Scientist: How does a nanobody grip a surface that mixes greasy helix side chains, charged groups and exposed backbone, when any polar group it buries needs a new partner? The target is a gammaproteobacterial precorrin-2 dehydrogenase: MTALYPLALKLTHKKVLIVGAGKVALRKLTGLLDTGAEITVVSPEILPEIQKITQIKIIERPFESEDVKGFHIIYAATNQPAVNDSVAQNIEDWQWFDDTANPQTSSFYTPAVVRVDGLVVAISTENKDPVRAKSVKQKLTDFLLGSIKS

The starting nanobody is: EVQLVESGGGLVQPGGSLRLSCAASGRTSIIYMMAWFRQAPGQEREFVAGILVSSGVILYADSVRGRFTNSRDNSKNTLYLQMNSLRAEDTAVYYCAALPVSPDYYLSSEPIFLYWGQGTLVTVSS

In silico complex, binder last:
């Protein structure tokens, strides 16, 4: 497997679709809210935490194949593999796609990310050791918070 | 270090309005999110409304959506909560809080707000 290339993307006015509205979707959404992306969430059931967020578009129904049209980035974030596979089957080559349950179909991964003290810190094990990425993220967060509370 | 000072609490009749203010001072450039929480006697502290400082995205608890308006004056580092159509169950001490780090989940059991004001009492009573 070739190495991943890390990027910081400008997402202002870019369209992002999140298919699913459970805890995985909420995690992806949480990372996007600061970016100025135009976010749409589609799912038959929407977590109450997601309902509380203003300035996102919520479509409360099952995913339909036409939903992917016009989006720059698409997440398949349901707990139903058949739905996630349907999203993957409708993606065009120019669209960036992430299926957290099936990384082999993804065209990118989201690293462990924290925003603190004017920094964006991203930690990736290239999906080889997610537990370690989370542990290192927590240690760095504690360190950076400690320097703020000097 | 960040200091938060709330003001604007008071006694109001049901159906009335109040506007709360939270002035932030000190190292305000580190603030990622500002929020209002409230705590009624004998109850756990509960989230009311939040705003992401950079993007301006706003979050509301279901119980206040449509009645309260959360806003921020970036030039003054001041968070406002306009409370309309007040009800007896809105009676509480209202706290301003600030979060200097992005959370993994908004409004989950995990968010730890590091900076807190002293609170301002809102009483809704006839």
């Amino acid at each position: 497997m070739t190495a991943l290339y890390p990027l910081a993307l400008k997402l202002t006015h870019k369209k992002v679709l999140i298919v699913g509205a459970g805890k995985v979707a909420l995690r992806k959404l949480t990372g996007l809210l600061d970016t100025g992306a135009e976010i749409t969430v589609v799912s038959p059931e929407i977590l109450p935490e997601i309902q509380k967020i203003t300035q996102i578009k919520i479509i409360e129904r099952p995913f339909e194949s036409e939903d992917v049209k016009g989006f720059h980035i698409i997440y398949a974030a349901t707990n139903q593999p058949a739905v996630n596979d349907s999203v993957a089957q409708n993606i065009e080559d120019w669209q960036w796609f992430d299926d957290t349950a099936n990384p082999q179909t993804s065209s990118f991964y989201t690293p462990a990310v924290v925003r603190v003290d004017g920094l964006v810190v991203a930690i990736s094990t290239e999906n080889k050791d997610p537990v370690r990425a989370k542990s290192v993220k927590q240690k760095l967060t504690d360190f950076l918070l400690g320097s703020i509370k000097s | 270090e960040v200091q938060l000072v709330e003001s604007g609490g008071g006694l109001v009749q049901p159906g009335g309005s109040l506007r709360l203010s939270c002035a932030a001072s000190g190292r305000t450039s580190i603030i990622y999110m500002m929020a209002w929480f409230r705590q009624a006697p004998g109850q756990e502290r509960e989230f009311v409304a939040g705003i992401l400082v950079s993007s301006g995205v706003i979050l509301y608890a279901d119980s206040v959506r449509g009645r309260f308006t959360n806003s921020r004056d970036n030039s003054k580092n001041t968070l406002y909560l306009q409370m309309n159509s007040l009800r007896a169950e809105d009676t509480a001490v209202y706290y301003c809080a600030a979060l200097p780090v992005s959370p993994d989940y908004y409004l989950s059991s995990e968010p730890i707000f590091l900076y807190w004001g002293q609170g301002t009492l809102v009483t809704v009573s006839s």

Colleague: It has to match each patch with suitable chemistry. The structures and binding outcomes here are all predictions, with no affinity measurements behind them. Numbering runs sequentially along each chain, following no antibody scheme. Mutations are always in the binder, and each round is compared with the parent, the best design so far.

Scientist: What happens with L52I in CDR2 and S102G in CDR3?

Colleague: Predicted binding is stronger, and this becomes the parent. Leu52 packs against target Leu33, while Ile52 reaches Asp34 too. Gly102 keeps the backbone pairing with target Arg115 but gives up serine's extra hydrogen bond and packing. This round cannot separate the two effects.

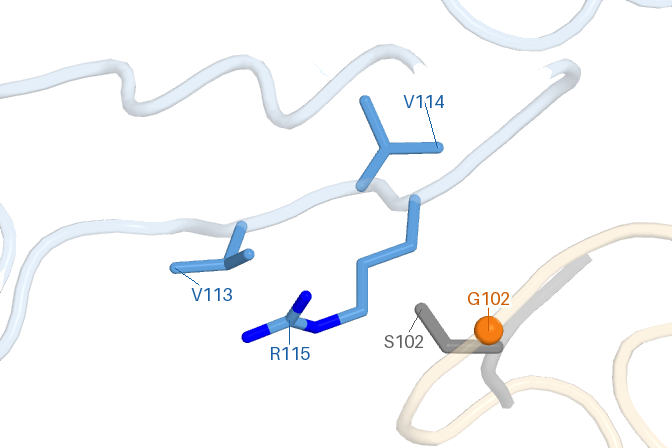
S102G beside target Val113, Val114 and Arg115, with the old side chain gray, the new orange and target residues blue. Throughout, dashed lines are the polar contacts of just the one model drawn; the discussion ignores those that don't recur across predictions.

Scientist: And R27N in CDR1, with P100L in CDR3?

Colleague: The pair comes out far behind in the prediction. Arg27 forms a salt bridge with target Asp117, whereas the short, neutral Asn27 finds no lasting partner. Leu100 touches target Ile148 just as proline does. The lost charge pair is a plausible cause, though removing proline may also loosen the loop.

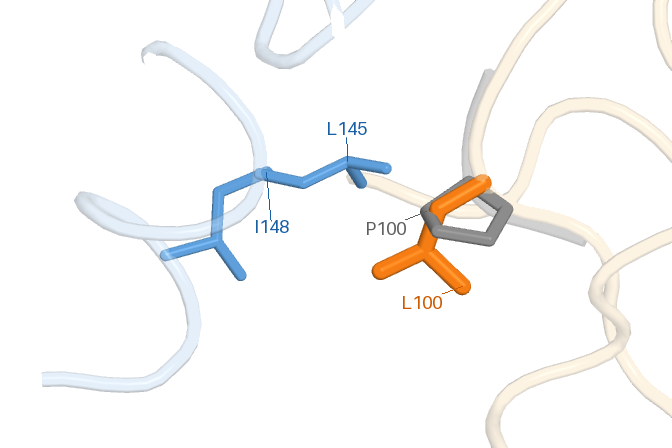
P100L near target Leu145 and Ile148.

Scientist: What about L59P in CDR2 and Y106F in CDR3?

Colleague: That is a much poorer predicted binder, with no reliable placement on the target. In the parent, Leu59 rests against target Ile53, and Tyr106 against target Thr30. Proline might distort the stretch of CDR2 that pairs with target backbone, but the loss of tyrosine's hydroxyl could matter too.

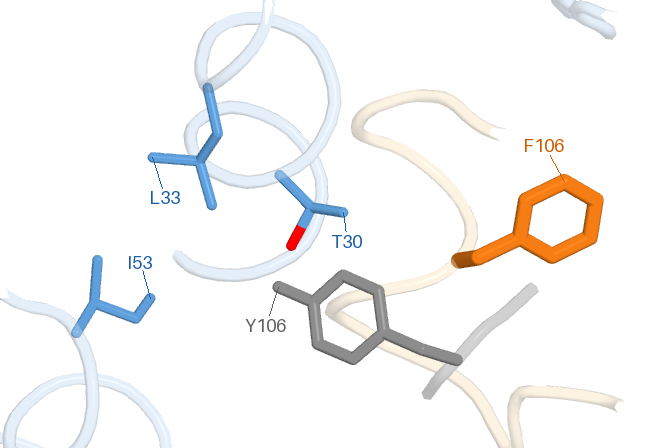
Y106F with target Thr30, Leu33 and Ile53, overlaid on the parent's pose.

Scientist: Suppose we combine S55Y, P100W and G102T?

Colleague: Predicted binding is far weaker, and the docking is uncertain. The parent's Ser55, in CDR2, hydrogen-bonds to the backbone of target Leu33, while Pro100 and Gly102 lie against target Ile148 and Arg115, respectively. All three replacements are bulkier, so crowding is a reasonable guess.

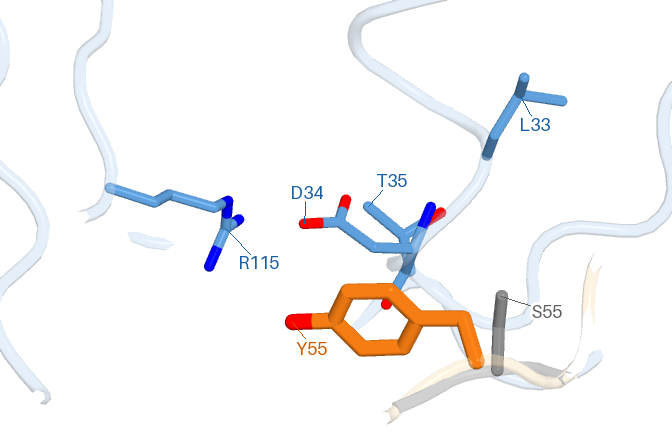
S55Y with target Leu33, Asp34, Thr35 and Arg115, overlaid on the parent's pose.

Scientist: What does G102S do alone?

Colleague: It is predicted to bind better and is carried forward. Ser102 retains the backbone pairing with target Arg115, and its side chain packs there and adds a hydrogen bond to that backbone. A small hydroxyl seems well suited to an exposed strand. This parent differs from the start only by L52I, so isoleucine evidently accounts for the first round's gain.

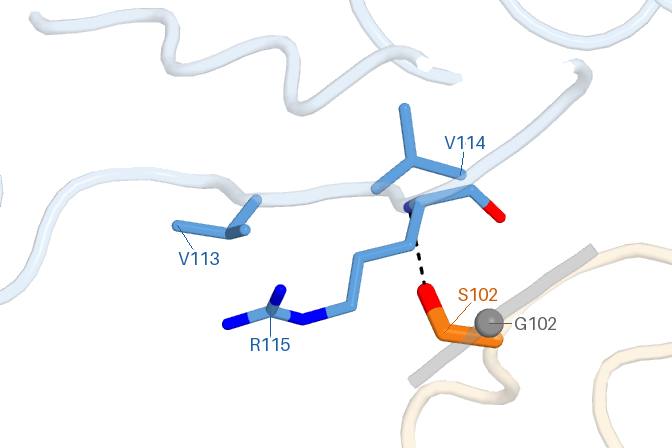
G102S beside target Val113, Val114 and Arg115.

Scientist: How do I52Y, V53A and I58L fare, all in CDR2?

Colleague: Together they are predicted to bind much worse. Tyr52 still touches target Leu33 and Asp34, Ala53 only grazes Asp34, and Leu58 preserves the backbone bonds to target Thr54 and Gln55. Farther away, binder Leu107 and Ser108 lose backbone bonds to target Glu49. The larger ring at 52 may shift the fit, but the local contacts don't explain so large a drop.

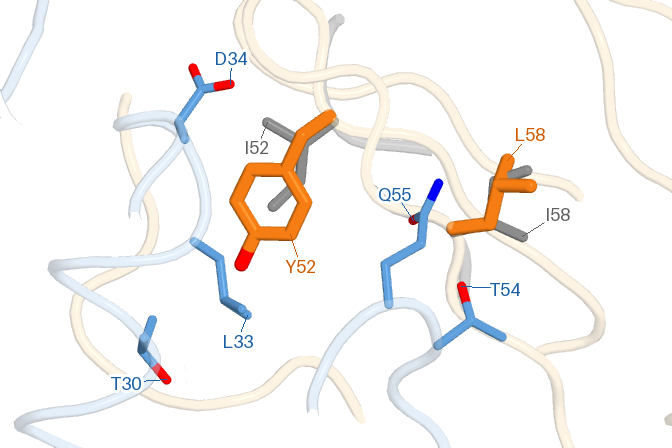
I58L and I52Y with target Thr30, Leu33, Asp34, Thr54 and Gln55.

Scientist: What about S54R and I58L in CDR2, with Y105G in CDR3?

Colleague: This variant comes out ahead in the prediction, and all three mutations enter the parent. Tyr105 lies against target Arg27; Gly105 instead makes a backbone hydrogen bond to target Thr30, which binder Pro103 now touches too. Removing the ring may let the loop settle closer. Leu58 keeps the existing backbone bonds. Ser54 hardly reaches target Asp34, and Arg54 sits near the positive target Arg115, so its contacts offer no obvious benefit.

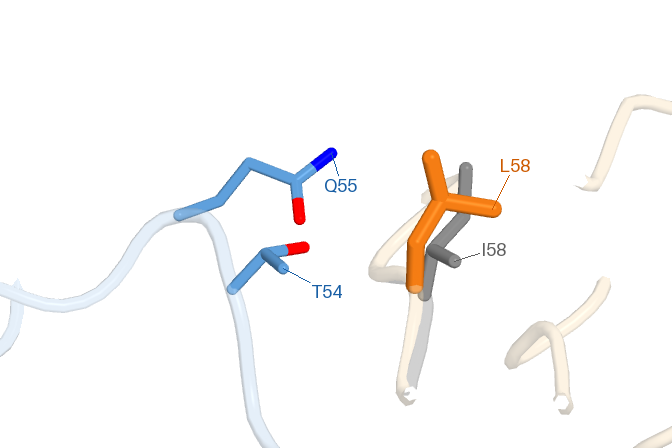
I58L beside target Thr54 and Gln55.

Scientist: And V101L with S108Y, both in CDR3?

Colleague: Predicted binding is weaker. Val101 nestles among target Val116, Thr141 and Leu145; leucine loses Thr141, and neighboring binder Ser102 loses a bond to the target's Arg115 backbone. Tyr108 packs against target Glu49 and Lys52 and bonds to Glu49's backbone, but lacks serine's hydrogen bonds to their side chains. Either substitution could disturb a close fit.

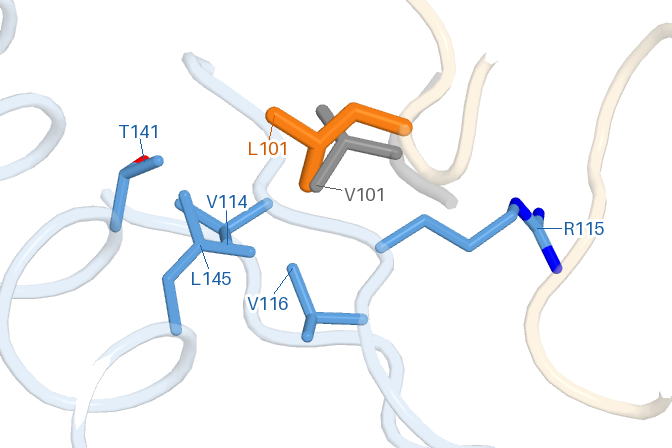
V101L with target Val114, Arg115, Val116, Thr141 and Leu145.

Scientist: How about R27Y, L58V and S102E?

Colleague: They fall far behind in the prediction, leaving no trustworthy complex to inspect. Tyrosine cannot reproduce the salt bridge from binder Arg27 to target Asp117. Glutamate might seem a match for target Arg115, but Ser102 bonds to that residue's backbone, a job for a short donor. Val58 could in principle keep its backbone bonds. The blame remains shared.

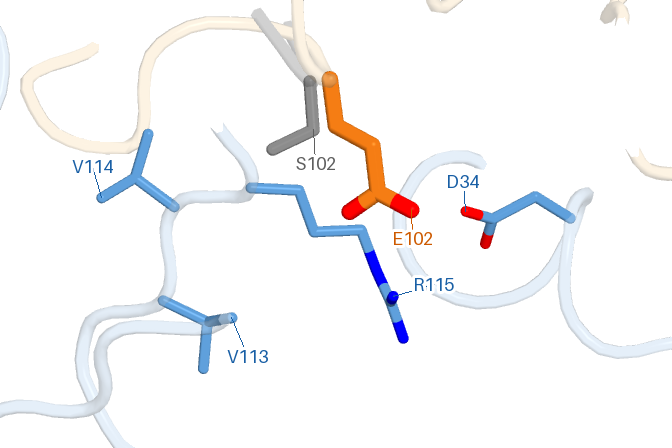
S102E with target Asp34, Val113, Val114 and Arg115, overlaid on the parent's pose.

Scientist: What comes of Y32N in CDR1, plus L58N and V101R?

Colleague: The result is a far poorer predicted binder, without a dependable pose. Asn32 removes the ring that lies against target Asp34, and Asn58 alters a residue that binds through its backbone. Arg101 brings a long, charged side chain to the largely nonpolar patch around target Val116 and Leu145. That looks costly, though it isn't tested alone.

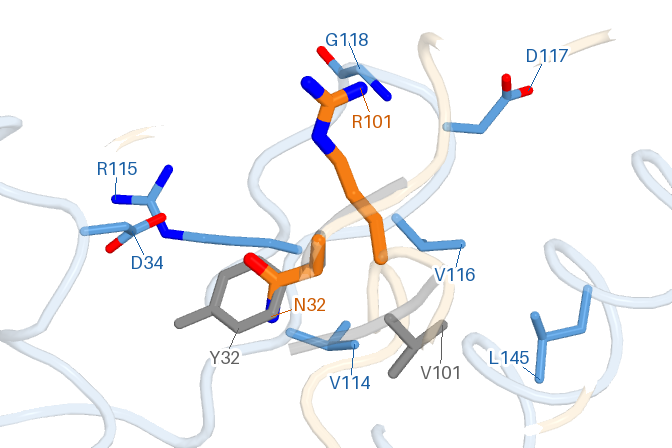
V101R and Y32N with target Asp34, Val114 through Gly118, and Leu145, overlaid on the parent's pose.

Scientist: And V101L by itself?

Colleague: It is predicted to bind far worse, with no convincing placement. Leucine is hydrophobic too, so the patch formed by target Val116, Thr141 and Leu145 apparently selects for valine's compact shape. Why the drop is milder when S108Y accompanies it is unexplained.

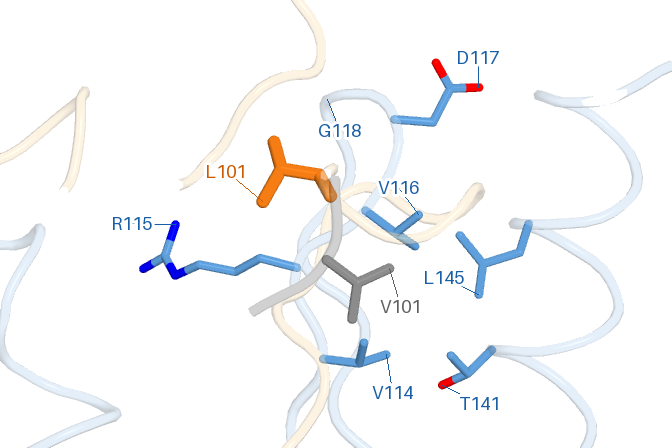
V101L with target Val114 through Gly118, Thr141 and Leu145, overlaid on the parent's pose.

Scientist: What about L58I alone?

Colleague: Predicted binding is essentially unchanged, and the parent stays. Both residues make the same backbone bonds to target Thr54 and Gln55, which probably explains the tolerance. It also suggests that the earlier gain with S54R, I58L and Y105G comes from position 54, position 105 or both.

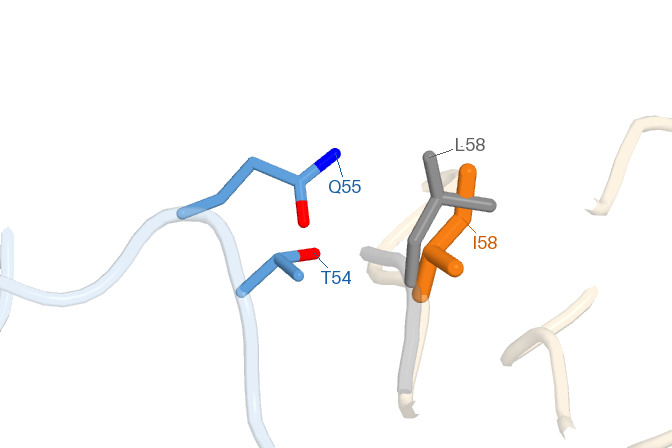
L58I beside target Thr54 and Gln55.

Scientist: How do L59Y, P100G and V101I do?

Colleague: Predicted binding is much weaker, and no pose is credible. Tyr59 enlarges the leucine that meets target Ile53. Pro100 only brushes the target in this parent, but glycine could make CDR3 floppier. Ile101 keeps valine's branching while adding a carbon near target Val116 and Leu145. A tight site there fits the leucine result, although any of the three could contribute.

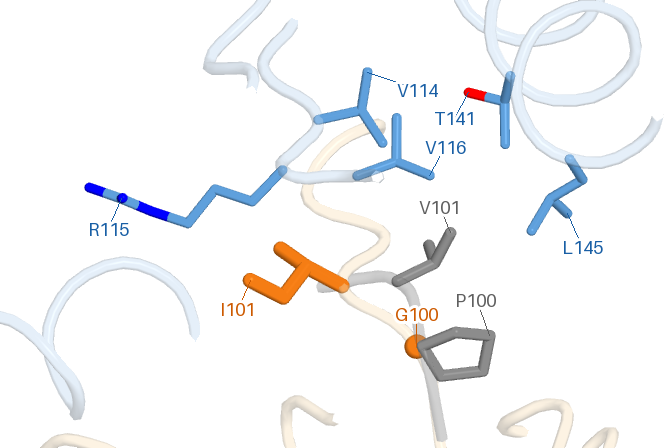
V101I and P100G with target Val114, Arg115, Val116, Thr141 and Leu145, overlaid on the parent's pose.

Scientist: And V57T with L58T, in CDR2?

Colleague: They come out about level in the prediction, so the parent is retained. Val57 makes only glancing contact, whereas Thr57 hydrogen-bonds to the backbone of target Leu33. Thr58 keeps the backbone pairing and adds a bond to target Thr54. These new bonds may merely replace ones to water, and binder Val101 also loses contact with target Thr141.

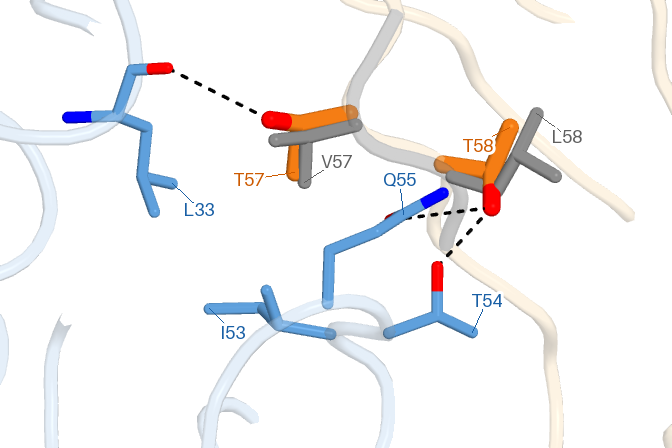
L58T and V57T with target Leu33, Ile53, Thr54 and Gln55.

Scientist: What if L58T comes with G105F and Y106S?

Colleague: That combination is predicted to bind much worse. Thr58 bonds as in the previous round, which points toward the CDR3 mutations. Phe105 loses glycine's backbone bond to target Thr30 and scarcely reaches target Leu26. Ser106 gives up tyrosine's packing against target Leu26 and Glu49, only skimming the latter. Both changes seem to loosen the loop's hold on these helices.

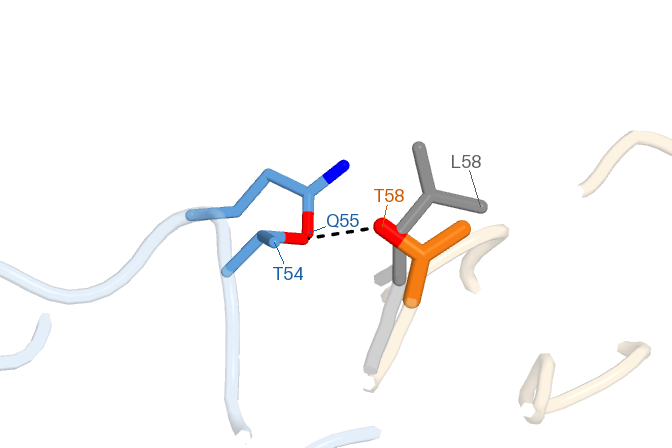
L58T beside target Thr54 and Gln55.

Scientist: What about L58Y and G105Y?

Colleague: This pair lands far behind in the prediction. Tyr58 maintains the backbone bonds. Tyr105 packs against target Leu26 and Arg27 and hydrogen-bonds to Arg27, yet glycine's bond to target Thr30 disappears. Binder Val101, Pro103 and Tyr106 also lose their respective contacts with target Thr141, Thr30 and Leu26. The ring may reseat CDR3, but earlier parents accommodate Tyr105, so Tyr58 could share responsibility.

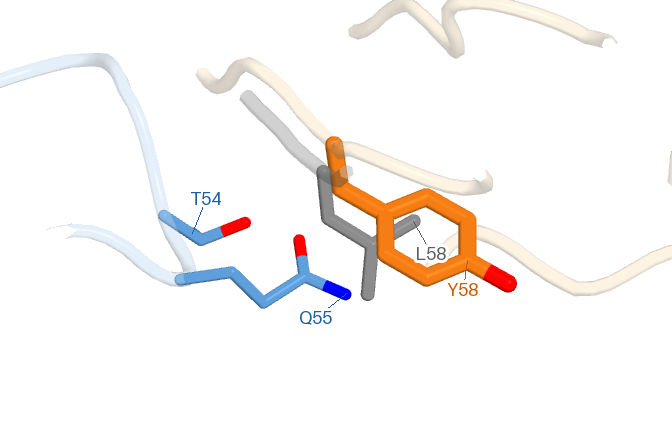
L58Y beside target Thr54 and Gln55.

Scientist: Which design is best overall?

Colleague: The one carrying L52I, S54R, I58L and Y105G. It is a far better predicted binder than the start, with a confidently modelled interface. Its sequence is: EVQLVESGGGLVQPGGSLRLSCAASGRTSIIYMMAWFRQAPGQEREFVAGIIVRSGVLLYADSVRGRFTNSRDNSKNTLYLQMNSLRAEDTAVYYCAALPVSPDGYLSSEPIFLYWGQGTLVTVSS

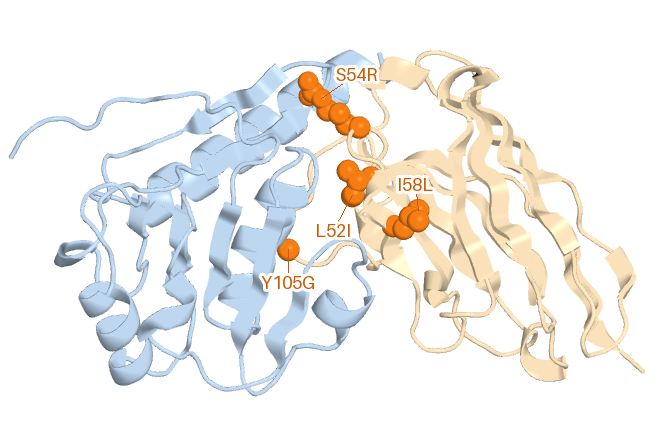
The final complex, with the target pale blue, the binder pale orange and side chains that differ from the start as orange spheres.

Scientist: So what does this target want from a binder?

Colleague: The predictions favor backbone pairing at two places: binder residues 58 and 60 with target Thr54 and Lys52, and binder Ser102 with target Arg115. Position 58 accepts leucine, isoleucine or apparently threonine, while 102 prefers serine to glycine. Single-residue comparisons also favor compact Val101 over leucine beside target Val116 and Leu145, and Ile52 over leucine near target Asp34.

With less direct evidence, they favor keeping the salt bridges from binder Arg27 to target Asp117 and from binder Asp104 to target Lys137. The same goes for the binder's hydrophobic Leu59, aromatic Tyr32 and Tyr106, small hydroxyls at 55 and 108, and glycine at 105, whose backbone reaches target Thr30. Arg54 has no demonstrated benefit of its own.

The predictions argue against extra bulk or charge at 101 and, more tentatively, against large side chains at 52, 55 and 102, proline at 59, or replacing Pro100. Added contacts seem worth little here if they displace the close fit around them.